# Editing a minibinder against a shikimate kinase

The target was shikimate kinase from Candidatus Roizmanbacteria, possibly just one domain of it: MIIVIFGYPGTGKTYVGKIFEKYFGFYLYEGDFDMPKSMKIKVAKNYHIFDCDRDKLFDNIERKIKILKNIHKKLIVTQTFIKEKYRKQILRANPEAKFIYIKTDEEIRQKRLAKRKNVSLSKKYADQMIINFDKPKIDHQIIYNNEEGGEVLKKQIYHCNITLINQEMV

The starting design was a minibinder of 66 residues: QRTLDEQRELFIRRAVAAGLDEDLADVGFLMGHHKLRDASPTGEVDEDELAREALVFARGLVRRSQ

The two are predicted to dock like this:
């Protein structure tokens, strides 16, 4: 099983991914691990990120998933997936992949972004990512990450996991 | 002191020079870092320990692929 978690910066994608890892036996792959050095420099300098930069990132992610999915029966991948074409790229390479869109109320998201230490991702850059974020058209489940603590979130994850298992034809 | 990216590049170069597949070496580094980061109370990872763990994973992946 492959789950792809996507959504705006500051929605807690990695936090959700860690709950899947800790409580549901998934191996967490954070896609930003494979951000090219040239793209990291552009993000740090608040330069515009073109599709050619993102193409390299998602080709790296696709290559990693190809290997990791043969090692781990349950794989969960986190990244913004800002453009629909990258979501479709991963789905084409992995037809079994299921997508979860993490949503957070804007006020809560802004508060979480403001608290970040070691901020290479400026508020200005994060806000521009929202403007450029493609509305998802692929099939997906939604998780709302608005509460403090993990219990409400774990219930949503539990229901998503059941739904995704029932959709898988084995 | 090398950054994580510099450590990754160095590890892959040495692994490929030793005859390991580049993509499997890269996955081995990812898995080594994931393991050590999860075991670290601070999230910080020792460079020498990471190189050793990455090699263990990379060699295991090569054996599995044969």
């Amino acid at each position: 099983m492959i789950i792809v978690i996507f959504g705006y910066p500051g929605t807690g994608k990695t936090y959700v991914g860690k709950i899947f890892e800790k409580y549901f036996g998934f191996y967490l792959y954070e896609g930003d691990f494979d951000m090219p050095k040239s793209m990291k420099i552009k993000v740090a300098k608040n330069y515009h990120i073109f599709d050619c930069d993102r193409d390299k990132l998602f080709d790296n992610i696709e290559r990693k998933i190809k290997i990791l999915k043969n090692i781990h029966k349950k794989l969960i991948v986190t990244q913004t997936f800002i453009k629909e074409k990258y979501r479709k790229q991963i789905l084409r390479a992995n037809p079994e992949a299921k997508f979860i869109y993490i949503k957070t109320d804007e006020e809560i998201r802004q508060k979480r972004l403001a608290k970040r230490k070691n901020v290479s991702l400026s508020k200005k850059y994060a806000d521009q990512m929202i403007i450029n974020f493609d509305k998802p058209k692929i099939d997906h489940q939604i998780i709302y990450n608005n509460e403090e603590g993990g219990e409400v979130l774990k219930k949503q994850i539990y229901h998503c996991n059941i739904t995704l298992i029932n959709q898988e034809m084995v | 002191q090398r950054t994580l990216d510099e450590q990754r590049e160095l590890f892959i170069r040495r692994a490929v020079a030793a005859g390991l597949d580049e993509d499997l070496a890269d996955v081995g580094f990812l898995m080594g870092h994931h393991k050590l980061r999860d075991a670290s109370p601070t999230g910080e990872v020792d460079e020498d320990e990471l190189a050793r763990e990455a090699l263990v994973f990379a060699r295991g992946l090569v054996r599995r692929s044969q």

On the target, the site combined a strand carrying Y27, L28, Y29 and E30 with the helical residues around it. F33, I67, L68 and I71 offered hydrophobic surface, while E21, D34, K40 and K64 supplied charges. The binder laid its second helix across this patch, with its first and third helices adding contacts at the edges.

All structures here were computed, and each effect reflects how a predicted interface was rated, with nothing measured. In each round a script edited the parent, meaning the best design up to that point.

## 1. D26E

Binder D26, in the second helix, formed a salt bridge with target K64 while lying near the like charge of target D34. Lengthening it to glutamate sharply reduced predicted binding, and the variant could not be placed reliably on the target. With the charge preserved, reach was the likely problem: an extra methylene may have misplaced the carboxylate between an attractive neighbour and a repulsive one.

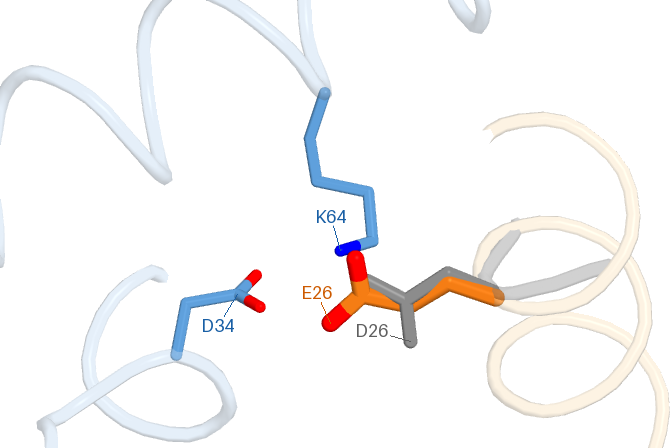
D26E overlaid on the parent's pose near target D34 and K64, with the old side chain gray, the new one orange and target residues blue. The close-ups each come from a single predicted structure, whose polar contacts are dashed; the text goes by what most predictions agree on, which may be fewer bonds.

## 2. H34M

Further along the same helix, binder H34 hydrogen-bonded to target E21 and the backbone of target L28, and rested against target Y27. With methionine there, predicted binding was greatly reduced, and no dependable pose emerged. Methionine can cover an aromatic ring but has no side-chain donor, so it probably left the polar partners unsatisfied.

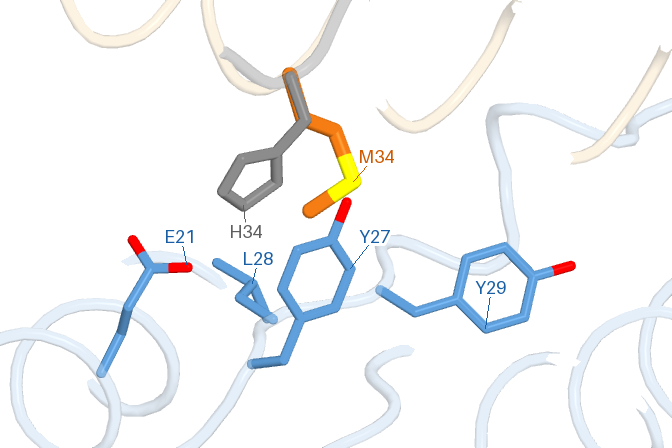
H34M superimposed on the parent's pose, with target E21, Y27, L28 and Y29.

## 3. D26G

This edit removed the binder side chain that paired with target K64 and sat close to target D34. Predicted binding was much reduced, and the binder's placement became uncertain. Any relief of repulsion apparently failed to make up for the missing salt bridge, and glycine may also have loosened the helix.

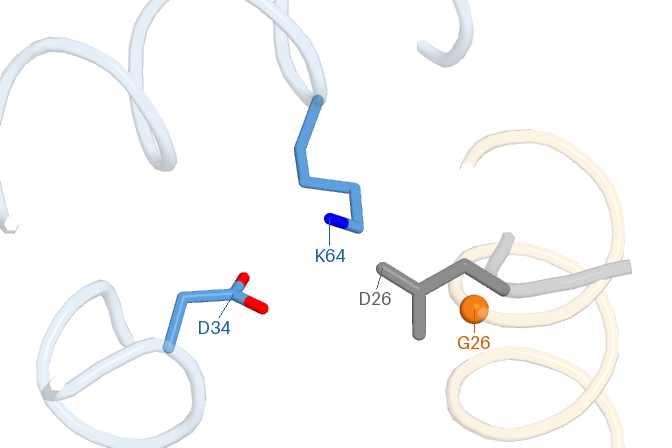
D26G with target D34 and K64.

## 4. R37H

Binder R37 reached from the second helix to make a salt bridge with target E30. Histidine in its place reduced predicted binding by a wide margin, leaving no trustworthy model of the complex. Being shorter and mostly neutral, histidine was presumably a poor partner for that glutamate.

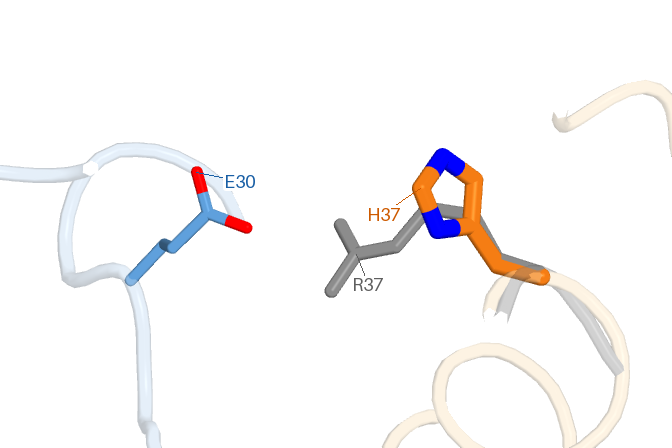
R37H set onto the parent's pose beside target E30.

## 5. L30I

Binder L30 occupied the middle of the interface, against target Y29, F33, K64 and L68. Swapping it for its isomer brought a large reduction in predicted binding, with no convincing docking arrangement. Hydrophobicity alone was evidently insufficient. Isoleucine branches right beside the backbone, which may have put bulk where this pocket had no room.

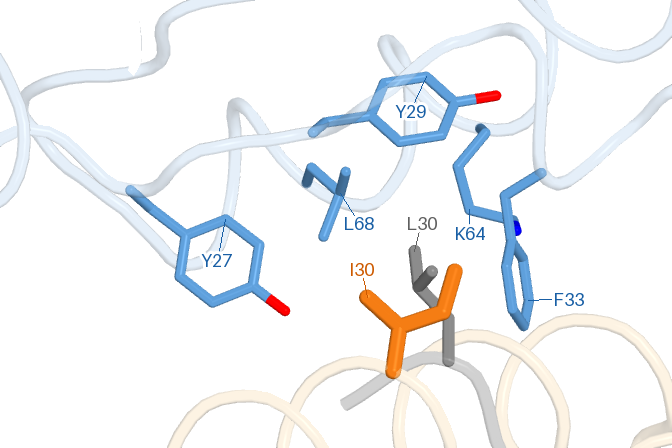
L30I among target Y27, Y29, F33, K64 and L68.

## 6. V27I

Binder V27 lay against target K64 and I67, and the edit enlarged it by one carbon. Predicted binding was strongly reduced. The isoleucine kept both contacts and reached target L68 too, but binder L24 lost target I67 and binder M31 lost target I71. The larger side chain may have propped the helices apart at its neighbours' expense.

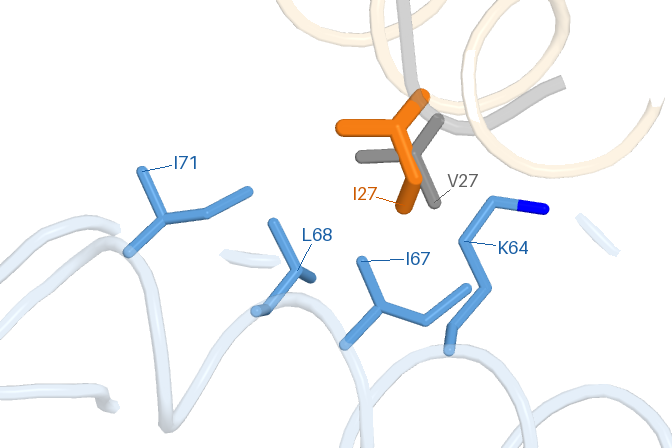
V27I facing target K64, I67, L68 and I71.

## 7. D26K

Here the binder's aspartate, bridged to target K64 and near target D34, had its charge reversed. The result was steeply reduced predicted binding and an unresolved pose. Lysine might in principle have paired with target D34, but it would also have faced target K64. Together with the glutamate and glycine results, this suggested a need for a short, acidic side chain.

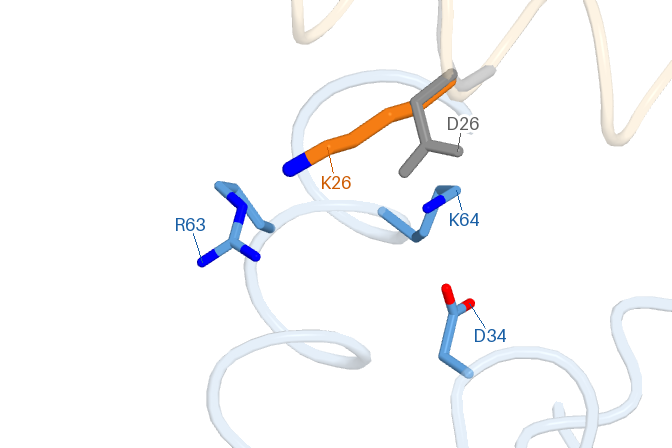
D26K overlaid on the parent's pose, with target D34, R63 and K64.

## 8. H33Y

Binder H33, on the second helix, leaned on target F33. Tyrosine at this position improved predicted binding, and the variant became the parent. The new ring touched the same phenylalanine, while binder L30 lost contact with target L68. A larger, less polar ring may have suited the aromatic surface better, although the contacts alone did not explain the gain.

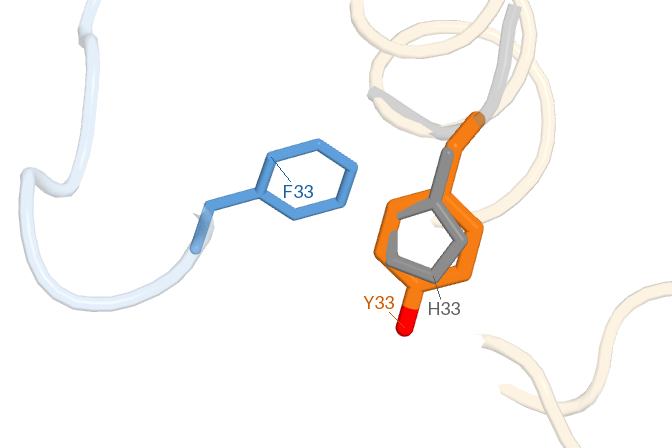
H33Y next to target F33.

## 9. D26E

The glutamate edit was repeated with Y33 in the binder, where D26 still bridged to target K64 near target D34. Predicted binding was again heavily reduced, and the model gave no reliable placement. The same response in two backgrounds supported the idea that side-chain length mattered here.

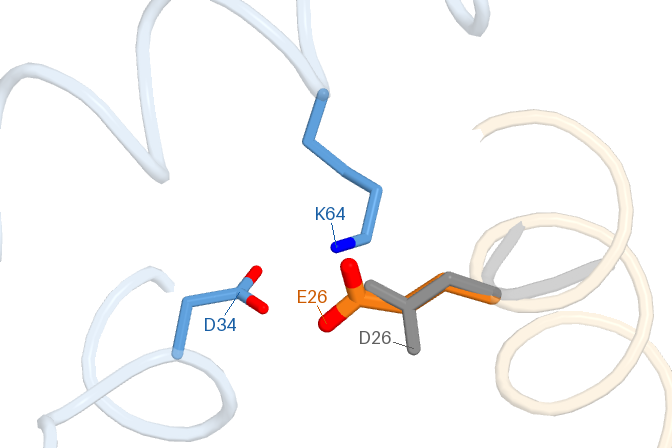
D26E superimposed on the parent's pose near target D34 and K64.

## 10. R8L

From the first helix, binder R8 lay against target F33, hydrogen-bonded to its backbone and formed a salt bridge with target D34, though it also approached the positive charge of target K64. Leucine reduced predicted binding. It made no persistent contact with the target, so it may have offered only a nonpolar group at a polar edge, with no packing in return.

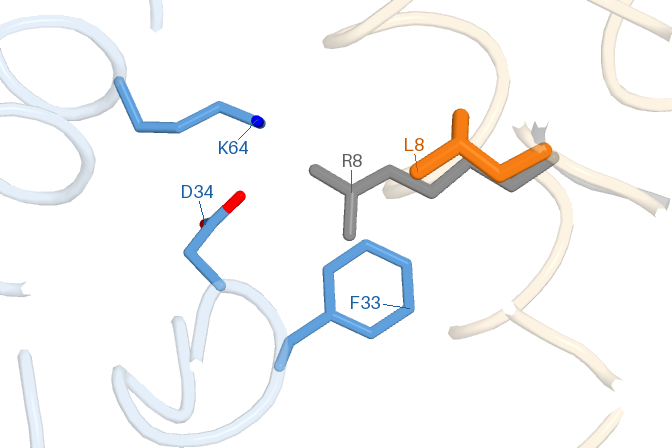
R8L with target F33, D34 and K64.

## 11. H34L

Leucine replaced the binder histidine that touched target Y27 and hydrogen-bonded to target E21 and the L28 backbone. A large reduction in predicted binding followed, and the pose could not be established. As with methionine, the likely cause was a nonpolar side chain facing groups that needed a hydrogen-bond donor.

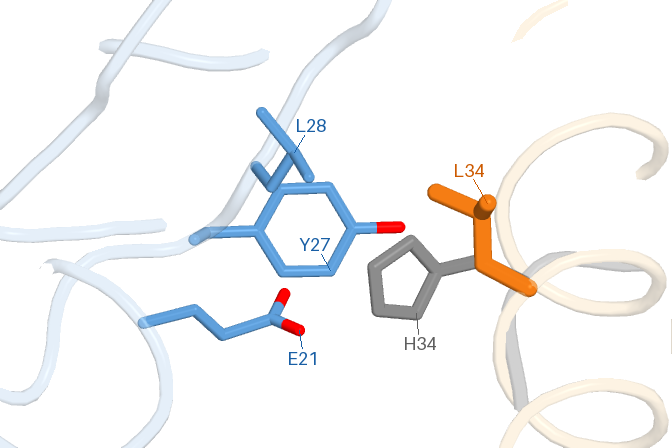
H34L set onto the parent's pose, with target E21, Y27 and L28.

## 12. V27I

Binder V27, still against target K64 and I67, was enlarged again, this time in the Y33 parent. Predicted binding was severely reduced. Isoleucine once more added target L68 to its contacts while binder M31 came away from target I71. The recurring trade suggested that extra bulk here disturbed the fit one helical turn along.

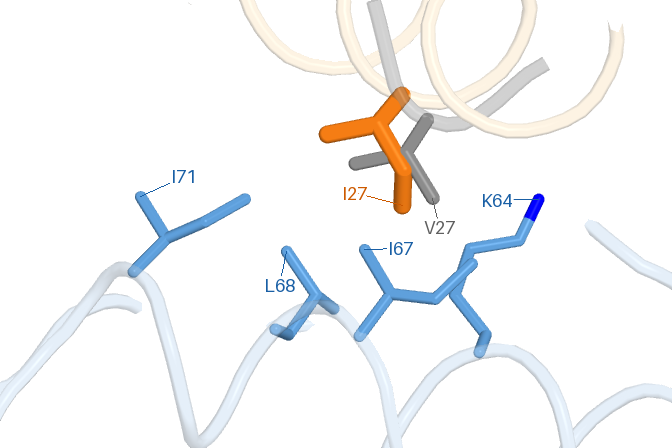
V27I beside target K64, I67, L68 and I71.

## 13. L30F

In this parent, binder L30 touched target Y29, F33 and K64. Introducing phenylalanine left predicted binding far reduced, with no credible bound arrangement. Despite the aromatic neighbours, a broad, rigid ring was probably too hard to accommodate in the centre of the interface.

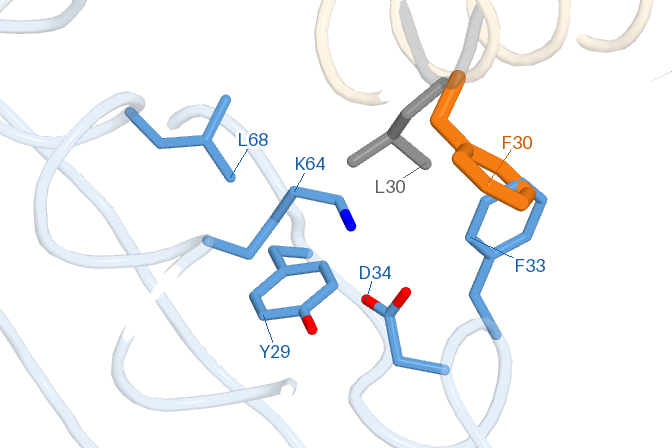
L30F overlaid on the parent's pose among target Y29, F33, D34, K64 and L68.

## 14. R8N

Asparagine replaced binder R8, which engaged target F33 and D34 and lay near target K64. Predicted binding was essentially unchanged, so the parent stayed. The asparagine only grazed target F33, but binder D26 gained packing against target K64, and binder V27 reached target L68. The arginine's salt bridge therefore seemed dispensable. Asparagine may have fared better than leucine because it suited the polar edge, or because of these compensating contacts.

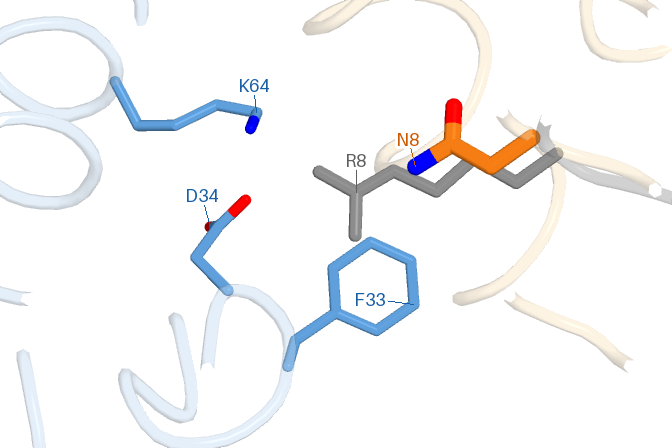
R8N with target F33, D34 and K64.

## 15. L30M

Binder L30, nestled against target Y29, F33 and K64, was changed to methionine. This left predicted binding about the same, and the edit was not kept. Methionine touched target Y27, Y29, F33 and L68. Binder M31 switched from target I71 to Y27, and binder H34 lost target Y27 and the L28 backbone, while binder D5 gained target K37 and binder V27 gained target L68. A flexible chain could apparently adapt where isoleucine and phenylalanine could not, with gains and losses roughly cancelling.

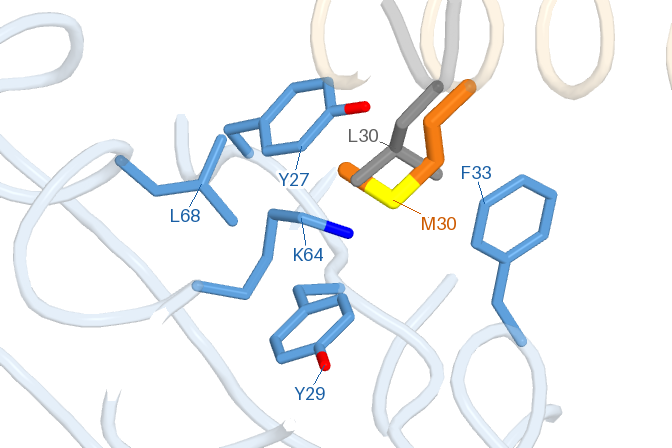
L30M among target Y27, Y29, F33, K64 and L68.

## 16. H34K

Lysine took the place of binder H34, with its hydrogen bonds to target E21 and the L28 backbone and its contact with target Y27. Predicted binding was improved, and this became the parent, retaining Y33. The lysine formed a salt bridge with target E21 and lay along target Y27 and L28. Elsewhere, binder V27 reached target L68, and binder R64 regained a hydrogen bond to the target N70 backbone that the starting design had shown. Lysine probably combined the nonpolar packing that methionine and leucine could offer with the charged donor they lacked.

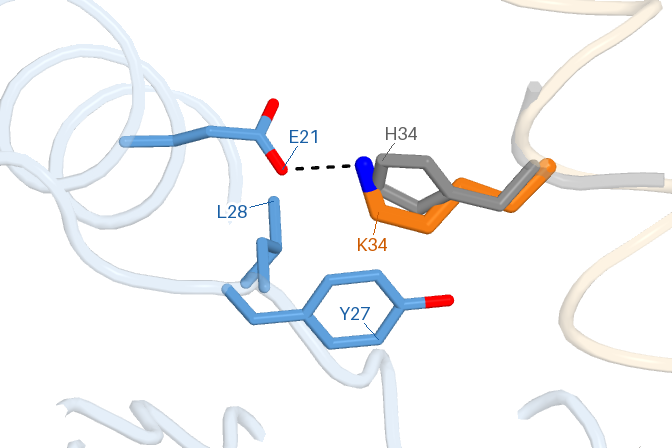
H34K with target E21, Y27 and L28.

## 17. S65A

Binder S65, near the end of the third helix, had no lasting contact with the target. With alanine, predicted binding was effectively unchanged, and the parent was retained. Alanine made no contact either, and any benefit to the helix did not register at the interface.

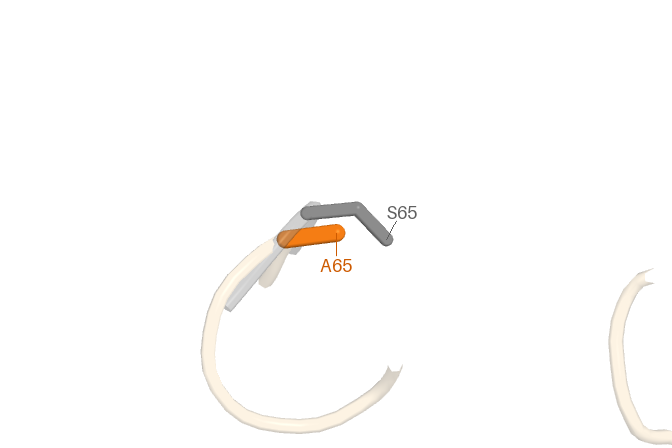
S65A, with no target residue near enough to draw.

## 18. R59E

Binder R59, also in the third helix, likewise had no regular partner on the target. Reversing its charge left predicted binding roughly unchanged, and the edit was set aside. The glutamate also stayed clear of the target, probably too distant for its charge to matter.

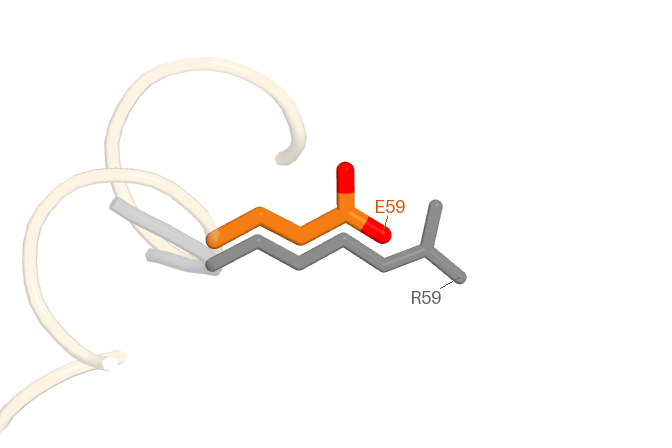
R59E, with no target residue within drawing range.

## 19. V27I

In the parent carrying Y33 and K34, binder V27 already touched target K64, I67 and L68. Isoleucine reduced predicted binding, though less than in the earlier backgrounds. It kept the same partners, and binder D23 gained target I67. However, binder L24 lost target I67, binder M31 lost target I71, and binder R64 lost its bond to the target N70 backbone. Crowding again seemed the likeliest explanation.

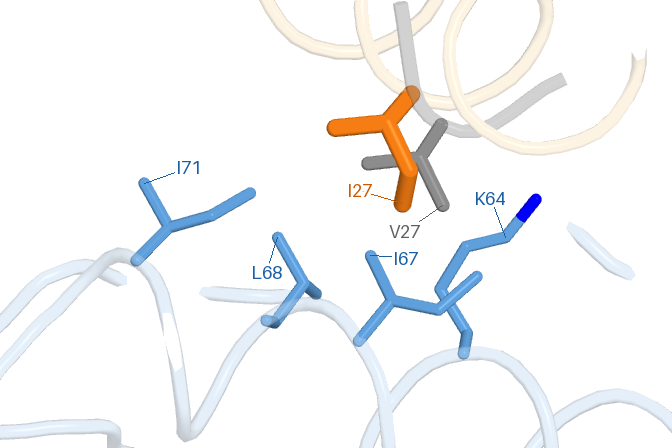
V27I against target K64, I67, L68 and I71.

## What this target wants from a binder

The best design was the parent from round 16, carrying H33Y+H34K: QRTLDEQRELFIRRAVAAGLDEDLADVGFLMGYKKLRDASPTGEVDEDELAREALVFARGLVRRSQ

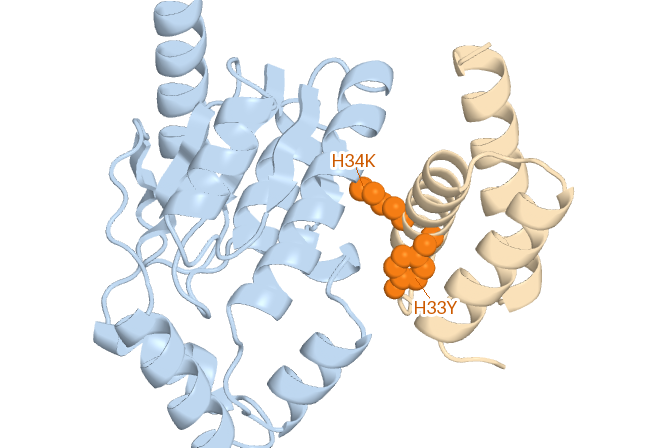
The whole final complex, with the target pale blue, the binder pale orange and the side chains changed from the start as orange spheres.

Its interface was modelled with confidence, and predicted binding was greatly improved over the start. Binder Y33 showed no steady contact with target F33 in this model, so the source of its benefit remained uncertain.

The predictions favored a closely fitted second helix with a hydrophobic centre. Binder position 30 needed leucine or flexible methionine against target Y29 and F33. Position 27 did better with valine than isoleucine, which consistently cost binder M31 its contact with target I71.

Around that centre, the predictions favored specific charges on the binder: a short aspartate at 26 for target K64, an arginine at 37 for target E30, and a lysine at 34 that could lie along target Y27 and L28 while pairing with E21. Tyrosine was preferred to histidine at 33. Position 8 accepted either polar residue tried, and positions 59 and 65 were indifferent to their edits.

The changes to avoid, by these predictions, were nonpolar residues at binder positions 8 and 34, isoleucine or a rigid ring at 30, extra bulk at 27, histidine at 37, and lengthening, removing or reversing the acid at 26.